The target is a pyridoxamine 5'-phosphate oxidase N-terminal domain-containing protein from a Cloacimonadota bacterium.

Target sequence: MFENIKQEIFSQFKEMQTVFFATCDNERPYVRPMLLLYVNDKFLVATGTEDAKTPQLKINPNFEFCYFIEKDSGHGYIRGTGRVEFIQDIQIRKHFIDKFSYIRHYWQEPEDPSYILLQLHVDSFEYMRPGEQTSEKVQL

Starting nanobody, numbered sequentially along the chain: DVQLVESGGGLVQPGGSLRLSCAASESIFISDPMAWYRQGPGEQRELVAVIIGLTFTDYADSVKGRFTISRDNAKNMVYLLMSNLRPEDTAVYYCNRLDSGPWGQGTQVTVSS

This is the structural model for those sequences.
Amino acid sequence: MFENIKQEIFSQFKEMQTVFFATCDNERPYVRPMLLLYVNDKFLVATGTEDAKTPQLKINPNFEFCYFIEKDSGHGYIRGTGRVEFIQDIQIRKHFIDKFSYIRHYWQEPEDPSYILLQLHVDSFEYMRPGEQTSEKVQL
Amino acid sequence: DVQLVESGGGLVQPGGSLRLSCAASESIFISDPMAWYRQGPGEQRELVAVIIGLTFTDYADSVKGRFTISRDNAKNMVYLLMSNLRPEDTAVYYCNRLDSGPWGQGTQVTVSS
Repeated sequence: MFENIKQEIFSQFKEMQTVFFATCDNERPYVRPMLLLYVNDKFLVATGTEDAKTPQLKINPNFEFCYFIEKDSGHGYIRGTGRVEFIQDIQIRKHFIDKFSYIRHYWQEPEDPSYILLQLHVDSFEYMRPGEQTSEKVQL
Repeated sequence: DVQLVESGGGLVQPGGSLRLSCAASESIFISDPMAWYRQGPGEQRELVAVIIGLTFTDYADSVKGRFTISRDNAKNMVYLLMSNLRPEDTAVYYCNRLDSGPWGQGTQVTVSS
């Protein structure tokens, strides 16, 4: 049993899952599926410089992701809202290349200028438990 | 976590086709990115194909155009359709959630003239 809603929310994340990831360009929202990494209680995504979201996030670092949760008991979601940080530390970038084969498939060198590693600093969650029809909001 | 059992391997001639299957012991969901890997003799395990969500797929350069990954979440199945097989495709093939472990026993594919 979870002692509080924050523990329950964090327990829903695996090391890697697909989320819908929203960014903004001049008040216009854009959304696409992305792989959300959850490692050592940190949220990250990897992407390329040619992806349209990269220049958007350089101007406006705000994001929201929606993690759709499916259980045998029903459906729910977690929305995470916050700001991105572009990770420049070469040792951290190398660690993720070494750890994740899908990253290594696209980028082999941590210094590759086309390799973008983002840490997601989540400020709040909105959580709808699988099978329920109301959500709870949580500030971090 | 979820047990994944690979099947469908075998001996085929160059140019042949095989369909590998991966059966999950629990429901696999759209938010679970799924992948096929392979490990050839004396080689490291390599990522072969990935399916993210319903329709986004990507492949190792060595198999692009010849292999197709797919999933059927209602049946808790992931598939790898392999066409135009080559001797260098000989390997044990493994299914898993992308970049996850532990690994099953895999299924042997041998391409031999």

Every structure and outcome here was computed by prediction, and none was measured in an experiment.

## Step 1: S31L/D58W

Carrying S31L/D58W, the predicted complex appeared far less stable than with the starting sequence. In the parent, CDR1 residue S31 paired its backbone with target T18 and lay against target Y67, while D58 in CDR2 hydrogen-bonded to target Y106. Both small polar side chains became larger and hydrophobic. The variant could not be placed reliably, leaving the responsible mutation unclear.

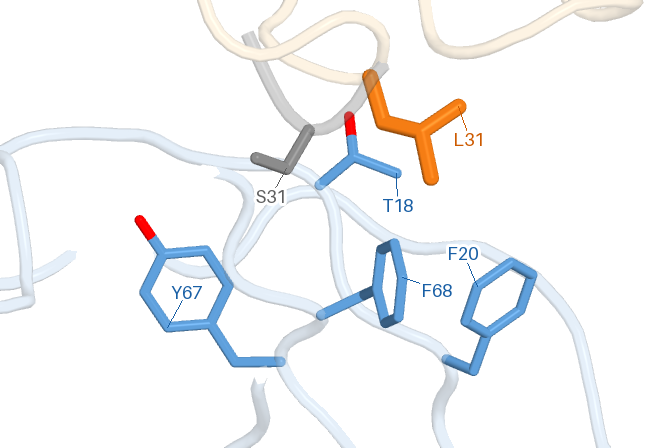
S31L, laid onto the parent's pose near target T18, F20, Y67 and F68, with the old side chain gray, the new one orange and target residues blue. Throughout, dashed lines are the polar contacts of just the one model drawn; the text follows the consensus of the predictions, so the two can differ.

## Step 2: P33L/I52S/D58W

Introducing P33L/I52S/D58W gave a large decline in predicted binding. Binder P33 in CDR1 had rested against target M16, Q17 and L35, and I52 in CDR2 against target T18 and L35. No dependable pose emerged. Losing proline's rigidity and isoleucine's hydrophobic bulk may have undermined this patch, though D58W could also have contributed.

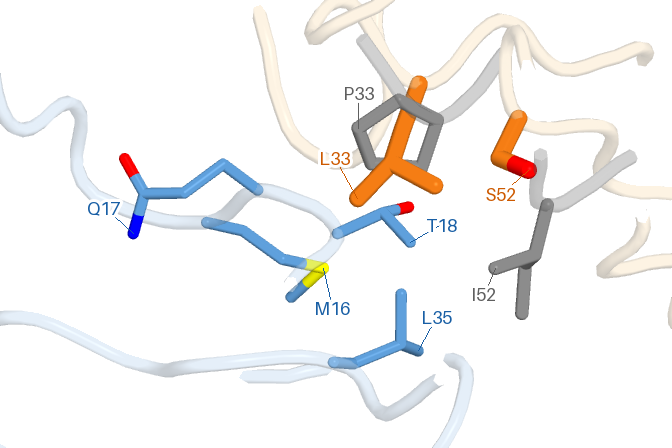
P33L/I52S beside target M16, Q17, T18 and L35.

## Step 3: S31Q/F56W

Predicted affinity fell with S31Q/F56W. Q31 kept serine's contacts and added a hydrogen bond to the backbone of target E70. In CDR2, F56 had only grazed target Y106, whereas W56 leaned on target P33, and binder D58 gained packing against Y106. These added contacts did not explain the decline.

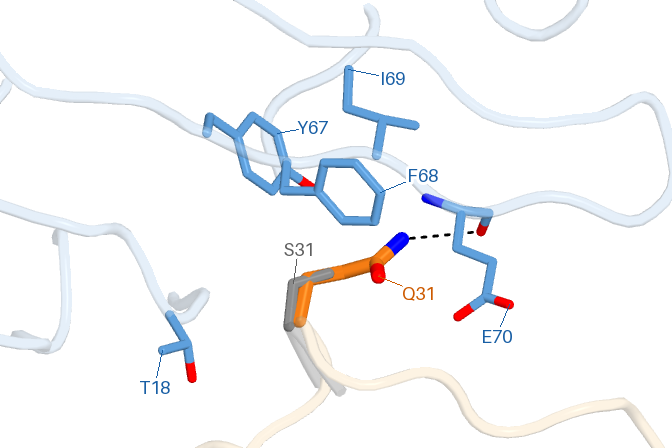
S31Q among target T18, Y67, F68 and E70.

## Step 4: S31F/P33Q

With S31F/P33Q in place, the binder was predicted to fall far short of the parent sequence, and its position on the target was uncertain. A rigid ring replaced the serine beside target T18 and Y67, and a flexible polar chain replaced the proline against target M16 and L35. Either could have disturbed how CDR1 sat.

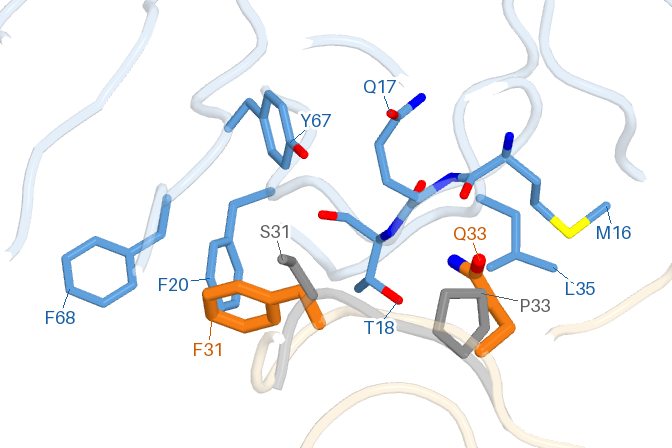
S31F/P33Q, laid onto the parent's pose near target M16, T18, L35 and Y67.

## Step 5: I52F/F56I

For predicted binding, I52F/F56I was beneficial. F52 kept the contact with target L35 and exchanged T18 for target P33. I56 also settled against that proline, where F56 had merely brushed target Y106, and binder S31 gained a hydrogen bond to the backbone of target F68. Better hydrophobic cover of target P33 may have helped, although the mutations were not tested separately. This became the parent sequence.

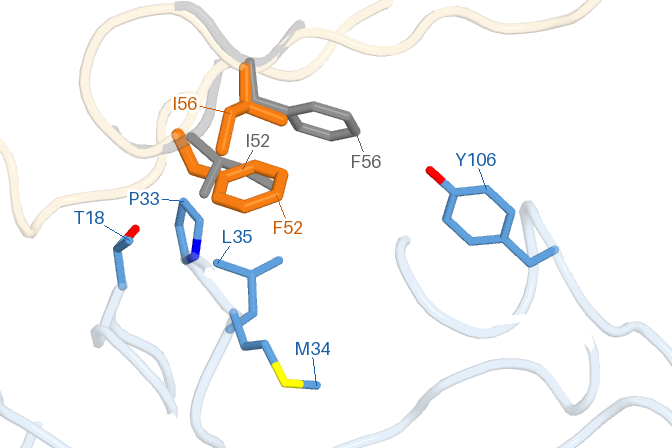
I52F/F56I near target T18, P33, L35 and Y106.

## Step 6: F29K/F52P/D99Y

The modelled complex carrying F29K/F52P/D99Y looked much less stable than the parent's. Binder F29 in CDR1 had touched target E70, and F52 had covered target P33 and L35. D99 in CDR3 had nestled against target M16, F100 and S101, hydrogen-bonding to the S101 side chain and the backbone of S101 and Y102. Tyrosine cannot mimic that compact carboxylate, and proline may have distorted CDR2, but without a credible pose the causes stayed unresolved.

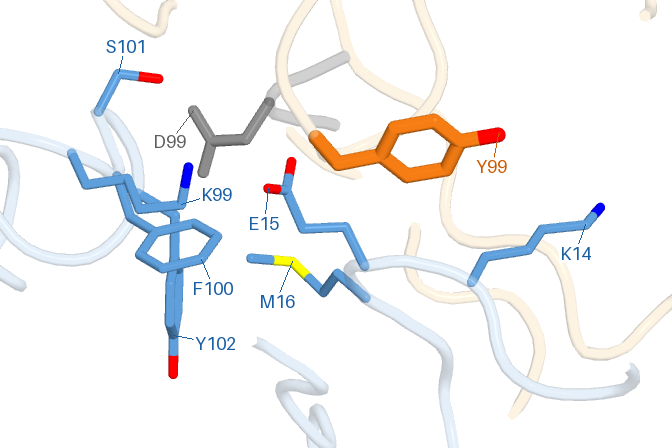
D99Y beside target M16, F100, S101 and Y102.

## Step 7: S31M/F52I/G53L

Introducing S31M/F52I/G53L improved predicted binding. M31 kept the backbone pairing with target T18, added further hydrogen bonding there, and lay across target T18, F20 and F68, giving up serine's Y67 contact and bond to F68. The restored I52 returned to target T18 and L35. In CDR2, L53 reached target T18, F20 and P33, where glycine had scarcely met T18.

Binder F29 gained contact with target F68 and I69, while I30 lost its backbone bond to target E70. The benefit plausibly came from burying the surface around T18 and F20 under aliphatic side chains. All three mutations were carried forward alongside I56.

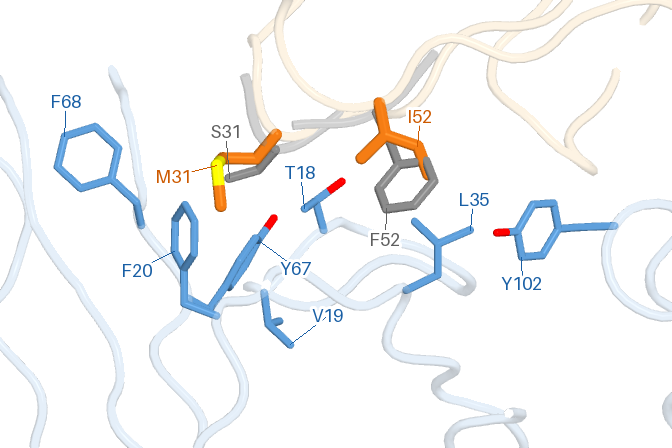
S31M/F52I near target T18, F20, L35 and F68.

## Step 8: F29Y/D99G

Under F29Y/D99G, predicted affinity diminished relative to the parent sequence. Y29 retained target E70 but left F68 and I69. G99 made no lasting contact, so aspartate's packing and its hydrogen bonds to target S101 and Y102 disappeared. A new bond from binder Y37 to S101 apparently did not make up for the losses.

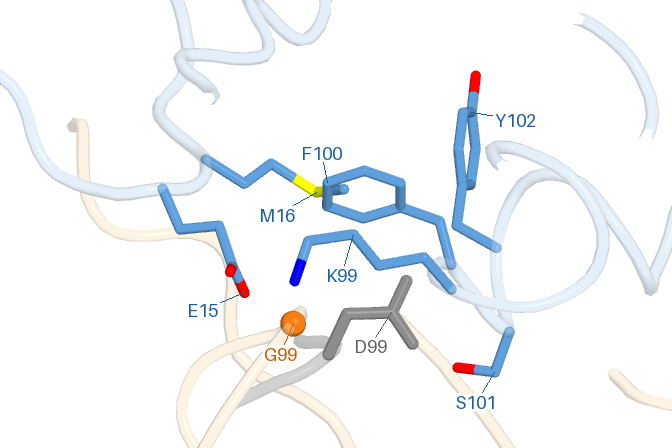
D99G beside target M16, F100, S101 and Y102.

## Step 9: F29I/M31F/D99E

With F29I/M31F/D99E, the binder was expected to underperform the parent by a wide margin. I29 touched target E70 but no longer F68 or I69. F31 reproduced methionine's contacts with target T18, F20 and F68, and E99 reproduced aspartate's around target S101. So little change in contacts did not account for so large a drop. The rigid ring or longer acid may have reached the same partners with poorer geometry.

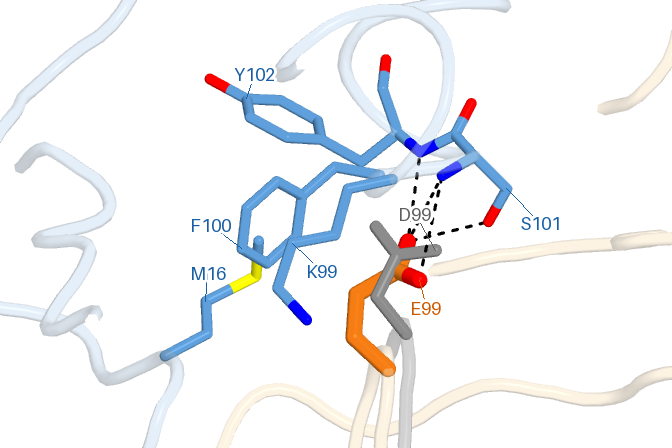
D99E beside target M16, F100, S101 and Y102.

## Step 10: M31Y/D58L/R97Y

M31Y/D58L/R97Y was detrimental to predicted binding. Y31 held its backbone bonds to target T18 and still met F68, but lost the packing against T18 and F20. L58 lay against target H105 and Y106 without aspartate's hydrogen bond to Y106. In CDR3, Y97 removed arginine's like-charge proximity to target K14 but found no steady partner. Binder D99 also lost its bond to the target Y102 backbone. Any electrostatic relief was apparently outweighed.

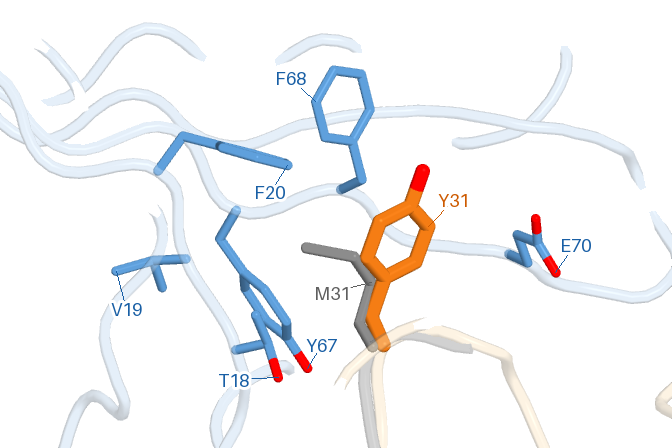
M31Y among target T18, F20, Y67 and F68.

## Step 11: M31K/I52M/D99W

Carrying M31K/I52M/D99W, the complex was predicted to be far less stable than the parent's. K31 kept the backbone bonds to target T18 but swung from F20 and F68 to target Y67, packing and hydrogen-bonding there while bringing positive charge near target K14. M52 kept isoleucine's partners. W99 lay against target K14 and M16, abandoning the bonds to S101 and Y102.

Binder I30 regained its bond to target E70, but F29 left target F68 and I69, and binder P33 left target M16. Charge repulsion and the lost CDR3 hydrogen bonds were the likeliest costs.

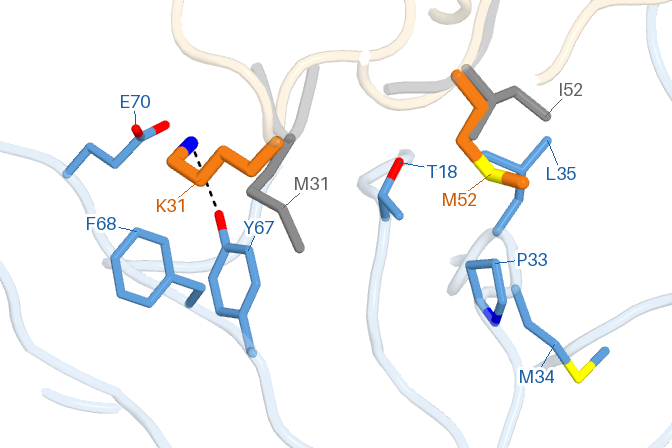
M31K/I52M near target T18, L35, Y67 and F68.

## Step 12: F29Y/L98I/D99E

Introducing F29Y/L98I/D99E brought a decline in predicted binding. Y29 again touched only target E70. In CDR3, I98 kept leucine's contacts with target M16 and Y102, and E99 kept aspartate's. However, binder P33 lost target M16 and framework L47 lost target S101, while the backbone of binder Y59 bonded to target H105. This suggested that even conservative changes could shift how the nanobody was seated.

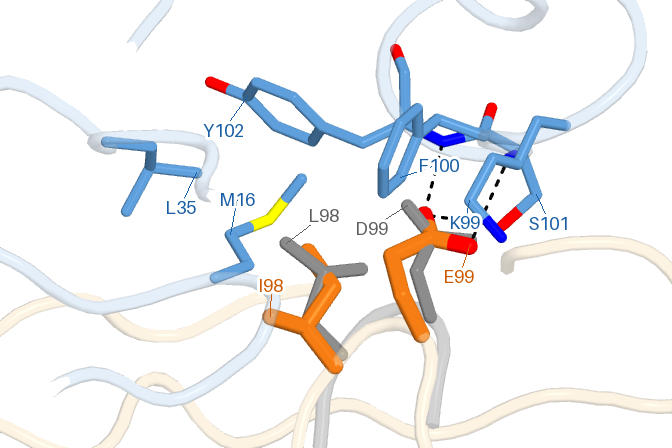
L98I/D99E near target M16, F100, S101 and Y102.

## Step 13: I52N/D99F

Predicted affinity dropped steeply with I52N/D99F, and no trustworthy binding arrangement was found. Asparagine put a polar amide where I52 had met target T18 and L35, while phenylalanine could not accept the hydrogen bonds that D99 had made with target S101 and Y102. Either mismatch might have been enough.

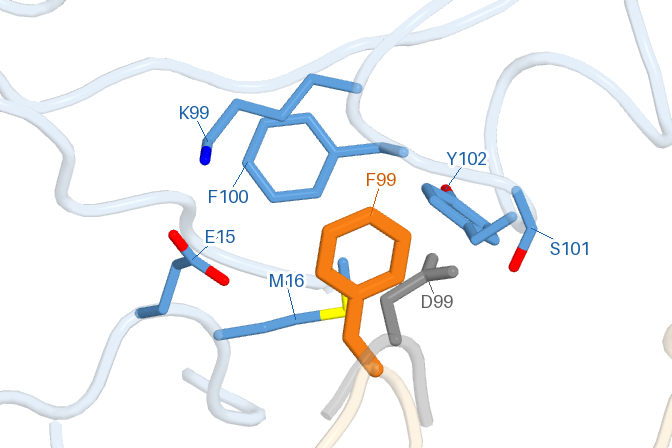
D99F beside target M16, F100, S101 and Y102.

## Step 14: F29S/I30L

With F29S/I30L in place, the binder was predicted to outbind the parent sequence. S29 gave up phenylalanine's packing against target F68, I69 and E70 and only skimmed E70. L30 also skimmed E70, where I30 had held no steady contact. Binder M31 added target Y67 to its partners.

The mutated residues' own contacts did not explain the gain, but CDR1 may have relaxed enough to seat M31 better. The phenylalanine's packing was evidently dispensable, which made it a weak explanation for earlier declines. This became the new parent sequence.

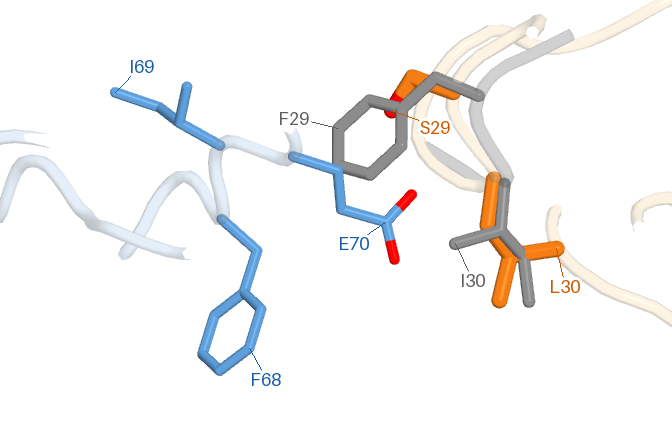
F29S/I30L beside target F68, I69 and E70.

## Step 15: R97Y/L98A/D99S

For predicted binding, R97Y/L98A/D99S was unfavorable. Y97 hardly reached target K14, against which arginine had packed despite their like charges. A98 lost leucine's hold on target M16 and Y102, and S99 made only glancing contact with target E15, M16 and F100. New hydrogen bonds from binder Y59 to target H105 and from binder S100 to target E15 seemed a poor substitute for CDR3's original grip.

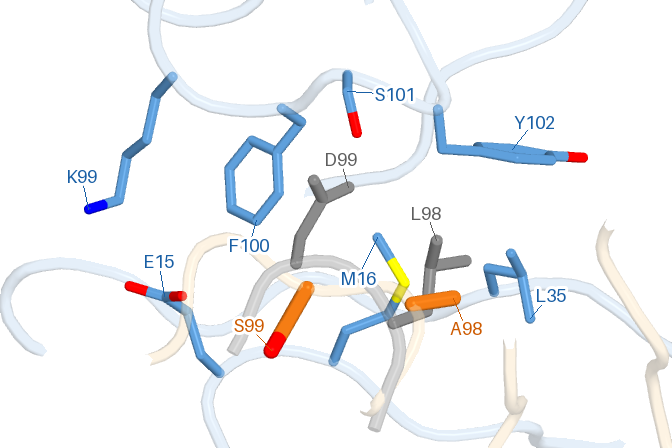
L98A/D99S near target E15, M16, S101 and Y102.

## Step 16: M31T/D58H

The predicted complex carrying M31T/D58H appeared less stable than the parent's. T31 preserved the backbone bonds and packing at target T18 but no longer reached F20, Y67 or F68. H58 bonded to and lay against target Y106, but lacked the bond that D58 made to target H105 in this parent. Binder S29 gained a hydrogen bond to target E70. The result suggested that backbone pairing at position 31 needed side-chain reach as well, though D58H may have shared the cost.

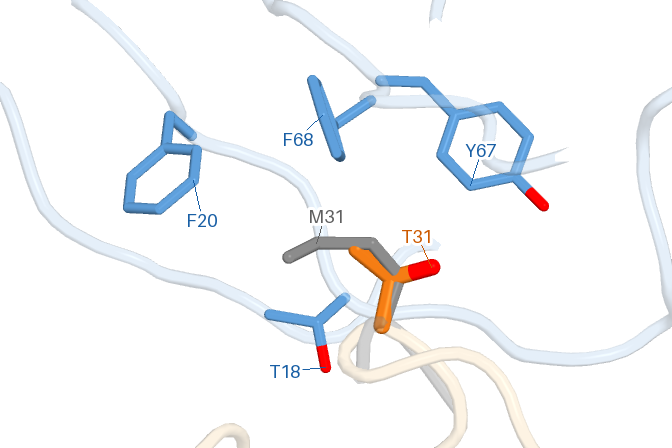
M31T among target T18, F20, Y67 and F68.

## Step 17: S29D/L53F

Introducing S29D/L53F weakened predicted binding. D29 formed a salt bridge with target K14, where serine had only skimmed target E70. F53 kept target F20 but lost leucine's contacts with target T18 and P33, and binder P33 lost target Q17. The flat ring may have fitted this site less well than branched leucine, and the salt bridge did not rescue the pair.

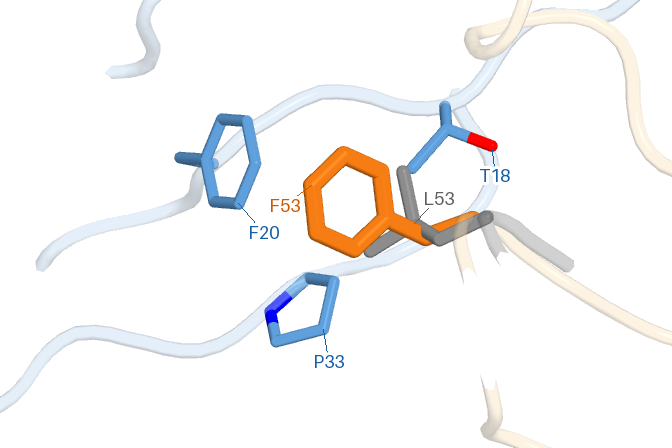
L53F beside target T18, F20 and P33.

## Step 18: I52Q/L98V

With I52Q/L98V, the binder was predicted to underperform the parent sequence. Q52 stayed against target L35 and replaced packing on T18 with a hydrogen bond. The shorter V98 kept target M16 but lost Y102. Binder M31 also lost part of its hydrogen bonding to T18, and D99 lost contact with M16. Reduced hydrophobic contact probably cost more than the new bond supplied.

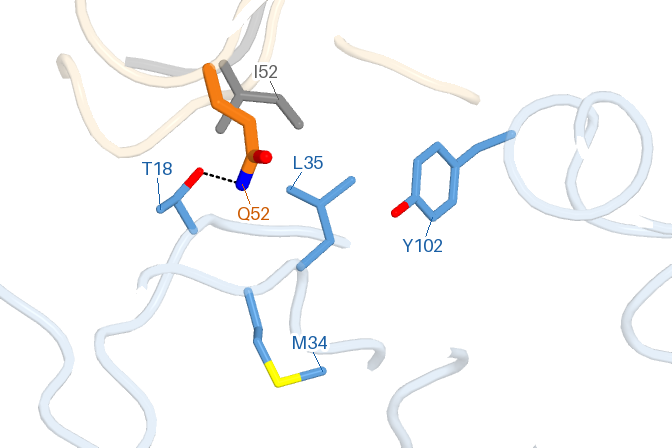
I52Q beside target T18, M34, L35 and Y102.

## The resulting design

The best design came from step 14 and differed from the start by F29S/I30L/S31M/G53L/F56I. It was predicted to bind far better than the starting nanobody, with a confidently modelled interface.

Final sequence: DVQLVESGGGLVQPGGSLRLSCAASESISLMDPMAWYRQGPGEQRELVAVIILLTITDYADSVKGRFTISRDNAKNMVYLLMSNLRPEDTAVYYCNRLDSGPWGQGTQVTVSS

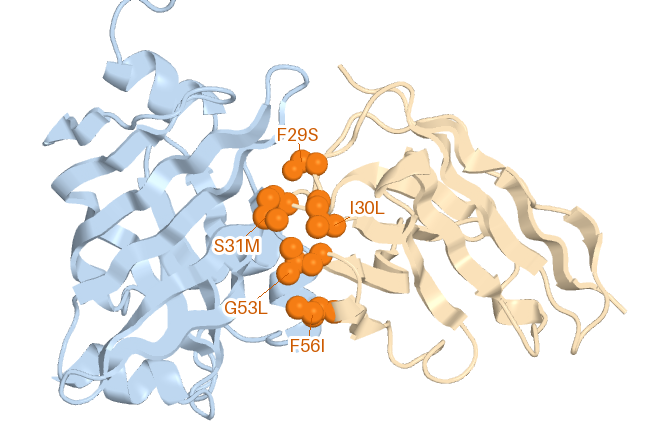
The whole final complex, with the target pale blue, the binder pale orange and side chains that differ from the start as orange spheres.

## What the predictions favored

Mutations were always made in groups, so these preferences are inferences. The predictions favored hydrophobic cover of the target's T18, F20, P33 and L35. Binder position 31 did best as a long, flexible, uncharged methionine, pairing its backbone with T18 while reaching target F20, Y67 and F68. Leucine suited binder position 53, and isoleucine or phenylalanine suited 52. Isoleucine was retained at 56, and both variants that replaced binder P33 fared far worse.

In CDR3, the predictions favored L98 against target M16 and Y102, and above all the short carboxylate of D99 bonding to target S101 and the Y102 backbone. Every variant that replaced D99 declined, even with glutamate. Binder D58 supplied hydrogen bonds to target H105 and Y106, and framework L47 rested against target S101. Binder D32, never varied, formed a salt bridge with target K14. R97 sat near the same lysine, yet neither variant replacing it with tyrosine improved.

Serine at binder position 29, paired with L30, was preferred to extensive packing there. The changes to avoid were aromatics or lysine at 31, polar residues or proline at 52, shorter side chains at 98, and loss of the aspartate at 58 or 99. Added hydrogen bonds or salt bridges did not pay off in the predictions when central packing was lost with them.